The target is the bacterial addiction module toxin RelE.

Target sequence: MNRIFIELPPFRRYLDDLQEGDDLLKEIQEALLEDPELGDVIPGTGGLRKMRHKGKGKGKSGGYRITYLHRPDVEKVYLIVLYAKNEQENLSEGEKRVLKHLVETLKSEGRRS

Starting nanobody, numbered sequentially like the target rather than by an antibody scheme: DVQLVESGGGSVQAGGSLRLSCAASGRSISDYTMAWFRQAPGKEREFVVAIYDSGGLTSYADSVKGRFTISVDNAKDTVYLQMNSLKPEDTAVYYCAAFRWIAPPDEKRLYWGLGTQVTVSS

A model of the two together, with the target as the first chain:
Amino acid sequence: MNRIFIELPPFRRYLDDLQEGDDLLKEIQEALLEDPELGDVIPGTGGLRKMRHKGKGKGKSGGYRITYLHRPDVEKVYLIVLYAKNEQENLSEGEKRVLKHLVETLKSEGRRS
Amino acid sequence: DVQLVESGGGSVQAGGSLRLSCAASGRSISDYTMAWFRQAPGKEREFVVAIYDSGGLTSYADSVKGRFTISVDNAKDTVYLQMNSLKPEDTAVYYCAAFRWIAPPDEKRLYWGLGTQVTVSS
Repeated sequence: MNRIFIELPPFRRYLDDLQEGDDLLKEIQEALLEDPELGDVIPGTGGLRKMRHKGKGKGKSGGYRITYLHRPDVEKVYLIVLYAKNEQENLSEGEKRVLKHLVETLKSEGRRS
Repeated sequence: DVQLVESGGGSVQAGGSLRLSCAASGRSISDYTMAWFRQAPGKEREFVVAIYDSGGLTSYADSVKGRFTISVDNAKDTVYLQMNSLKPEDTAVYYCAAFRWIAPPDEKRLYWGLGTQVTVSS
């Protein structure tokens, strides 16, 4: 089963600022290859998922949060945002409403081309 | 923080066109998703259009597809909404919104403008 990972700019920018970002990316990809629905669905977002991942360089008390969208219909996972624990609060209801429409855009991308 | 100021609203007859502007200050909009919402009297604020990361992906509400076009000028930190073939049903206050995925703990991820009135008469 081949699965395509697509890194969106917020994810890529955060990853590029990390010293061992390529290793972290591989770890995240491996986890999502084993179970692309590992992260919990964020209600009200049209299907965004949030997963936790401990990076090897971060230690046990740290770790990362990844927001992503699994599109099983086209065998794609969109890696949307990456941040360390405690850097971001949960999405507000207003933020969820804006994101739902952006997620709908991602869901329609790549269906034809 | 980001401050958003909409302009370009006004009154127009059905079938006409208007171009709204949303000028951002405080931060570059290149890292933001920019969106337009609208609110008619007695109704809830509804989605019109969004443009992801200042030029990537766009999503339009079905009611405006083919008539409205969003665009971005990153050099001016300004977002535009070209509204063609306007209908009385498009009458509303139009709000610009800016969303970013990553914000410092004491800054917001979502900012709203004060709105600009669009009135379409038959």

All structures and effects on binding described here are computational predictions, not measurements.

## Candidate 1

The D53E/S59L/F99Y variant is predicted to bind about as tightly as the starting nanobody, which remains the working design. In CDR2, the longer E53 trades contact with target P9 for target P10 and a salt bridge to target R13. L59 cannot keep serine's hydrogen bond to target T105, but lies against target T105, L106 and E109. In CDR3, Y99 keeps target L99 and loses target E95. These gains and losses may cancel.

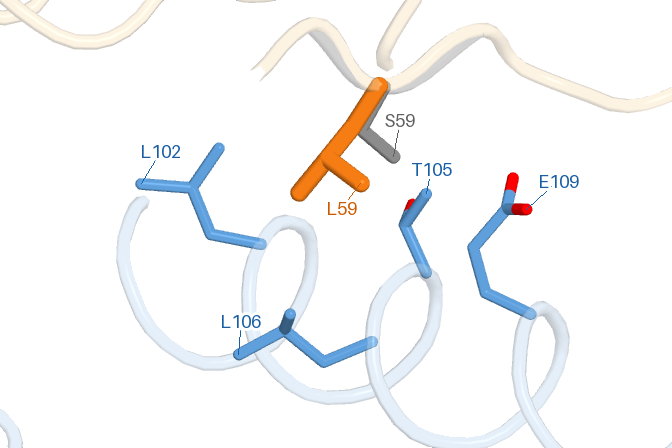
S59L near target T105, L106 and E109, with the old binder laid onto the new pose (old side chain gray, new orange, target blue). In every panel, a dashed line is a polar contact in that particular model; the text follows the consensus of the predictions, so the two can differ.

## Candidate 2

With D53N and R109N, computed affinity falls sharply, and both are discarded. No reliable pose emerges, so the new contacts are unknown. Binder D53 touched target P9, while R109 in CDR3 formed a salt bridge with target E95 and hydrogen bonds to the backbone of target E89 and N90. Asparagine lacks arginine's charge and reach, which may contribute.

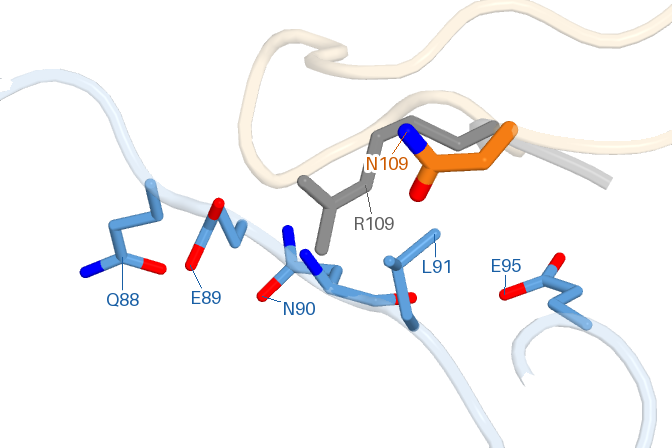
R109N with target E89, N90 and E95.

## Candidate 3

W101I/L110F versus the working design: much weaker in the model, and not retained. Binder W101 spans target P10, L48, I80, V81 and L99, whereas the smaller isoleucine reaches only V81 and L99. Binder F110 meets the same target residues as leucine did (G94, E95 and V98). Neighboring binder I102 and A103 lose hold of target Q88, suggesting that CDR3 sits less securely.

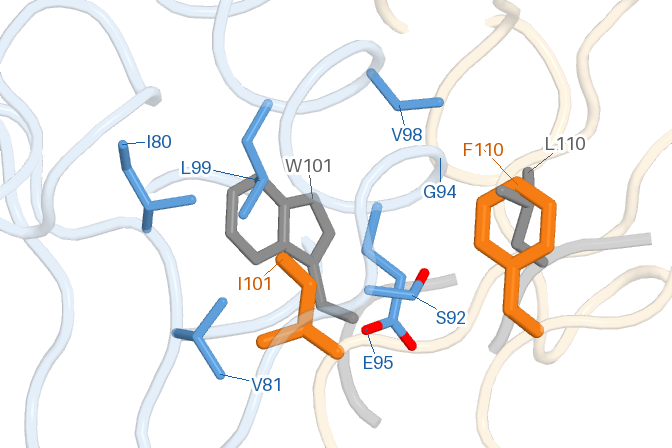
W101I and L110F near target I80, V81, E95, V98 and L99.

## Candidate 4

After W101L and R109L, the binder likely binds far more loosely, and the pair is dropped. Together they remove the large ring on the target's nonpolar patch and the salt bridge to target E95. The pose is too uncertain to show what either leucine does.

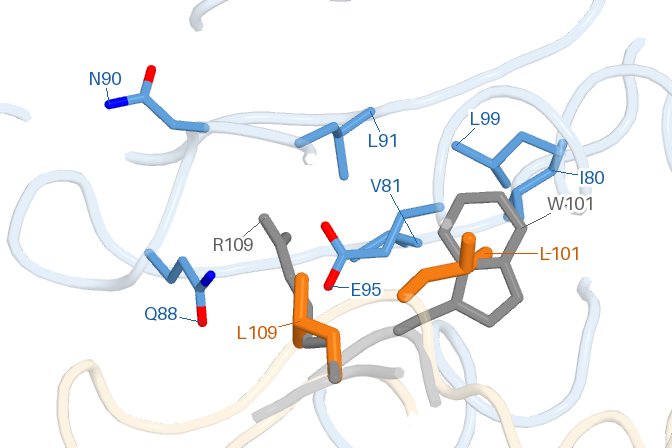
W101L and R109L near target V81, N90, E95 and L99.

## Candidate 5

Carrying D31E and F99L, the binder forms a weaker predicted interaction, so the working design stands. CDR1 position 31 only grazes target R13 with either acid. Binder L99 retains phenylalanine's contacts with target E95 and L99 and adds target V98, while binder W101 loses target L48. These changes do not clearly account for the decline.

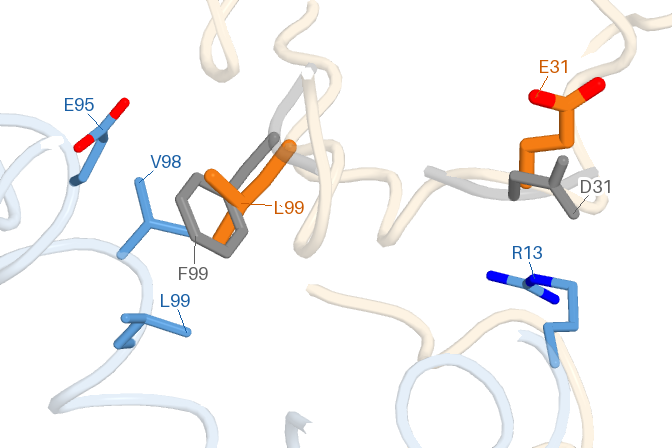
F99L and D31E with target R13, E95, V98 and L99.

## Candidate 6

D53E with L110T counts as a gain for predicted binding and becomes the working design. Binder E53 keeps target P9, adds P10 and reaches R13 for a salt bridge. Binder T110 exchanges leucine's packing on target G94, E95 and V98 for a hydrogen bond to E95, a sensible role for a hydroxyl beside an acid. Binder Y52 also gains a bond to the backbone of target V98. D53E was part of the neutral candidate 1, so neither mutation can be credited alone.

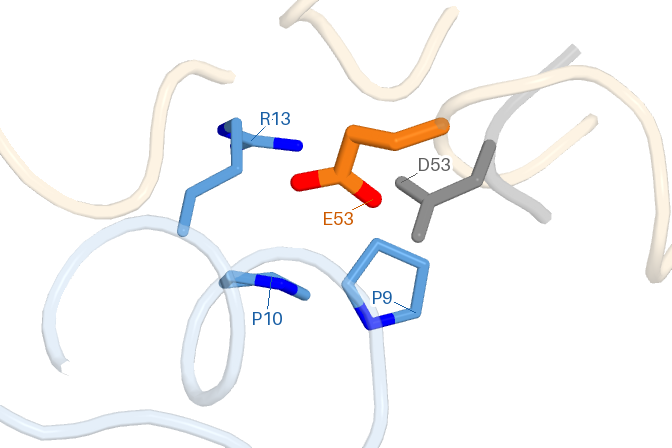
D53E with target P9, P10 and R13.

## Candidate 7

The E53V/I102H variant is expected to bind less tightly than the working design and is set aside. The short, neutral V53 makes no lasting contact, giving up target P9, P10 and R13. In CDR3, H102 keeps target Y14 but loses isoleucine's contact with target V81. Binder Y52 also loses its backbone hydrogen bonds to target V98 and L102, so the damage appears to spread through CDR2.

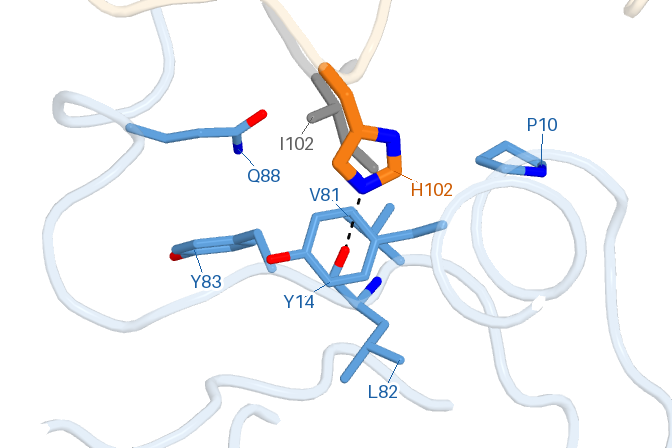
I102H near target Y14 and V81.

## Candidate 8

For Y52R, E53D and L57M, modelled affinity declines steeply, and none is kept. No dependable pose is found. Binder Y52 had both packed against and hydrogen-bonded to the backbone of target V98 and L102, E53 had paired with target R13, and L57 had covered target L102 and T105. A flexible, charged arginine may be a poor substitute for tyrosine on this largely nonpolar helix face, though its effect is not isolated.

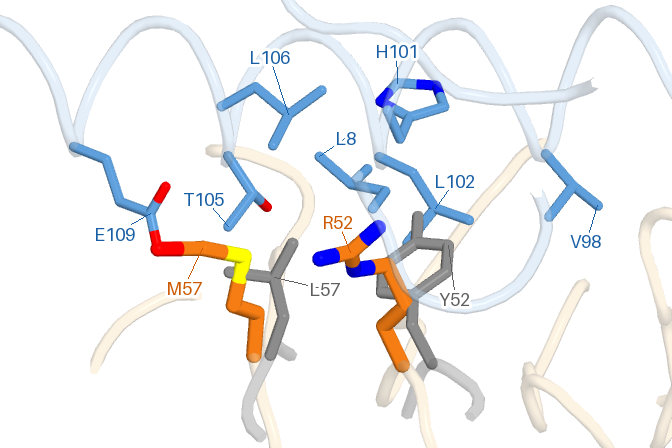
Y52R and L57M near target V98, L102 and T105.

## Candidate 9

T33S/L57W/T110L versus the working design: equivalent by prediction, and not adopted. Binder S33 gives up a marginal contact with target V98. The bulky W57 leaves target L102 and T105 for L8, L106 and E109, and binder L110 replaces the hydrogen bond to target E95 with packing on E95 and V98. The pose shifts, apparently exchanging one fit for a comparable one.

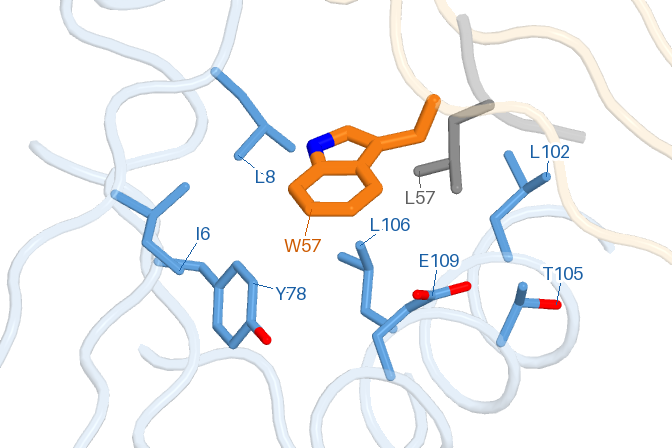
L57W near target L8, L102, T105, L106 and E109.

## Candidate 10

After L57V and F99L, binding is likely looser, and both are rejected. The shorter binder V57 keeps target T105 but misses L102, and binder L99 keeps target E95 and V98 but misses G94. F99L also appeared in the weaker candidate 5, hinting that a ring suits this helix better, although it is never tested alone.

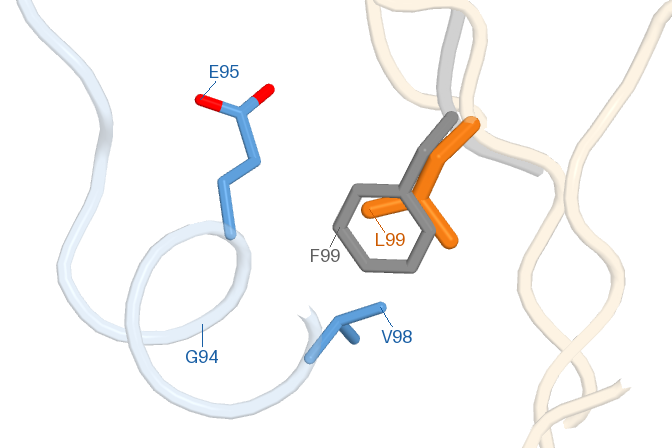
F99L with target G94, E95 and V98.

## Candidate 11

Carrying E53W and I102Y, the binder makes a stronger computed interaction, and this becomes the working design. Binder W53 gives up the salt bridge to target R13 but spreads across target L8, P9 and P10. Binder Y102 keeps target Y14, trades V81 for P10 and gains a backbone hydrogen bond to target Q88, as does binder W101. Aromatic rings stack well on proline, which may outweigh the lost charge pair.

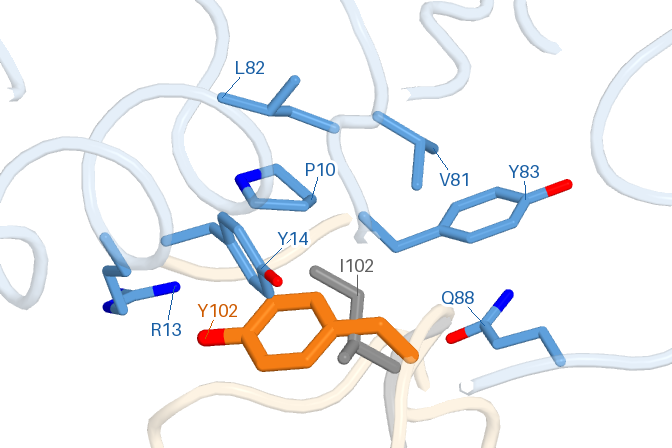
I102Y near target P10, Y14, V81 and Q88.

## Candidate 12

W101N with P104T counts as a loss for predicted binding and is not carried forward. Binder N101 retains only target P10, losing tryptophan's packing on target E95, V98 and L99 and its backbone bond to Q88. Binder position 104 merely brushes target E87 with either residue, but removing proline may loosen CDR3, and binder A103 loses its bond to target Q88.

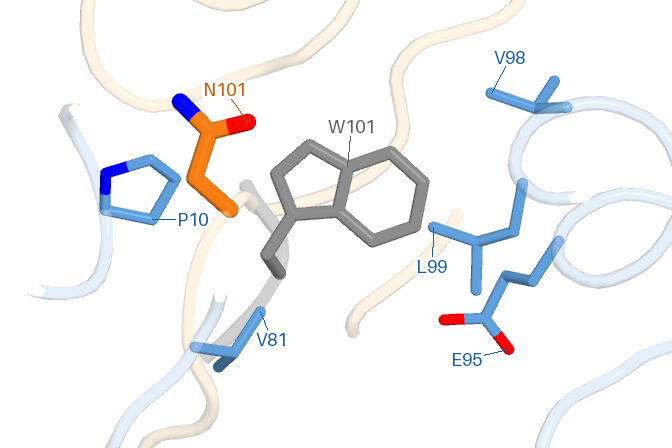
W101N near target P10, E95, V98 and L99.

## Candidate 13

The L57S/W101F/R109L variant is predicted to bind much less tightly, leaving the working design unchanged. Binder S57 abandons target L102 and T105. Binder F101 preserves most of tryptophan's contacts, swapping target P10 for V81. Binder L109 still rests on target Q88 and E95, but cannot supply arginine's salt bridge or its bonds to the backbone of target E89 and N90. Little appears to replace those polar links.

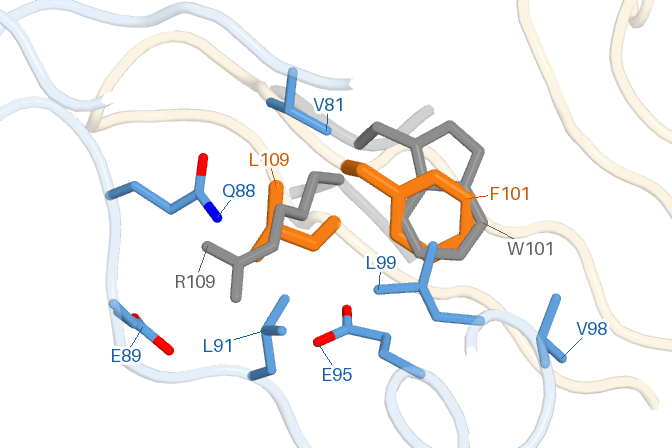
W101F and R109L near target V81, Q88, E89 and E95.

## Candidate 14

With D31T, W101N and R109L, computed affinity improves, giving a new working design. Binder T31 still touches target R13, without aspartate's salt bridge. Binder N101 gives up tryptophan's broad packing, but touches target V81, hydrogen-bonds to target E95 and pairs backbone to backbone with target N90. Binder L109 loses arginine's salt bridge and settles on target Q88 and N90, with a backbone bond to N90 that binder R100 also makes.

W101N and R109L each appeared in weaker candidates. Together, they may let CDR3 reseat along the target loop, with asparagine replacing arginine as the partner of target E95. A contribution from D31T cannot be excluded.

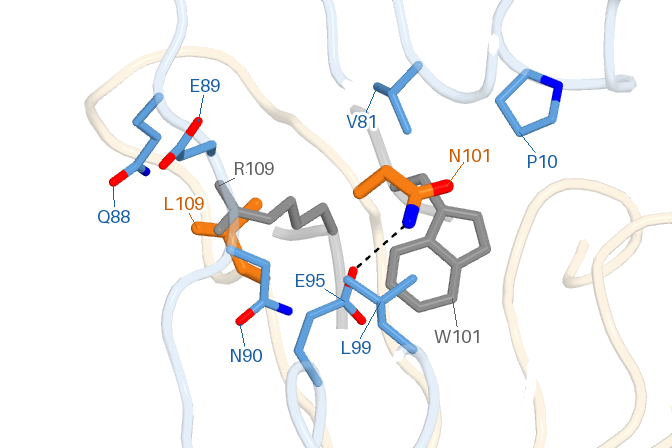
W101N and R109L near target V81, Q88, N90 and E95.

## Candidate 15

Y52K/S59N/L109V versus the working design: far weaker in the model, and discarded. There is no trustworthy pose to inspect. The mutations remove binder Y52 from target V98 and L102, alter the serine that bonds to target T105 and the H101 backbone, and shorten the leucine on target Q88 and N90. As in candidate 8, losing the tyrosine is a plausible but unproven cause.

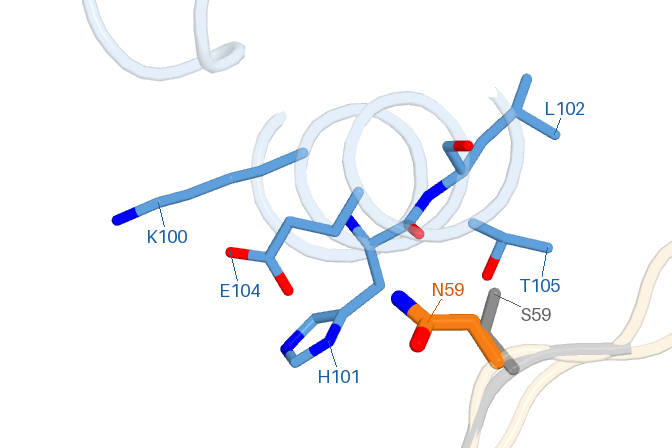
S59N near target H101 and T105, with the variant laid onto the earlier design's pose.

## Candidate 16

After S59T and E107L, the binder likely binds much more loosely, and neither is retained. Binder T59 touches target H101 and T105 without serine's hydrogen bonds, perhaps because its methyl group misaligns the hydroxyl. In CDR3, L107 loses the backbone bond to target Q88 and only skims E89. Binder T31, T33 and W53 also shed contacts, suggesting a wider disturbance.

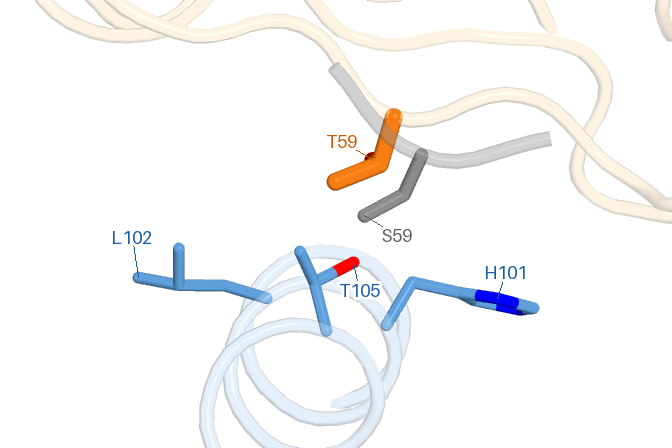
S59T with target H101, L102 and T105.

## Final design and target preferences

Candidate 14 is the best design overall, with a confidently modelled interface and far better predicted binding than the start. It carries D31T, D53W, W101N, I102Y, R109L and L110T.

Final sequence: DVQLVESGGGSVQAGGSLRLSCAASGRSISTYTMAWFRQAPGKEREFVVAIYWSGGLTSYADSVKGRFTISVDNAKDTVYLQMNSLKPEDTAVYYCAAFRNYAPPDEKLTYWGLGTQVTVSS

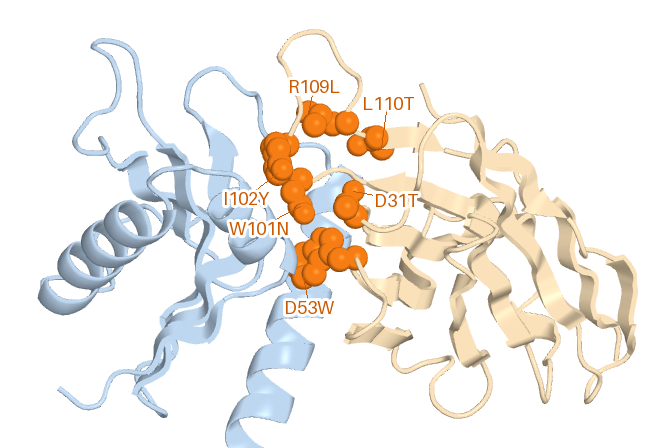
The final complex, with the target pale blue, the binder pale orange and side chains that differ from the start as orange spheres.

The predictions favor aromatic side chains on the target's nonpolar surfaces. Binder F37, F47, Y52 and F99 cover the helix around target V98, W53 covers target L8, P9 and P10, and Y102 lies against target Y14, V81 and Y83. Small polar residues suit the hydrogen-bonding sites: binder S59 at target H101 and T105, N101 at target E95, and T110 at target N90 and S92. The CDR3 backbone grips target Q88 and N90, with binder L109 alongside, and the salt bridges to target R13 and E95 appear dispensable when other contacts replace them.

The predictions argue against a basic residue at binder position 52, valine at 53, leucine at 99, threonine or asparagine at 59, and changes to binder P104 or E107, although each was tested only alongside other mutations. Binder positions 101 and 109 are best treated as a pair, since the favored designs hold either tryptophan with arginine or asparagine with leucine.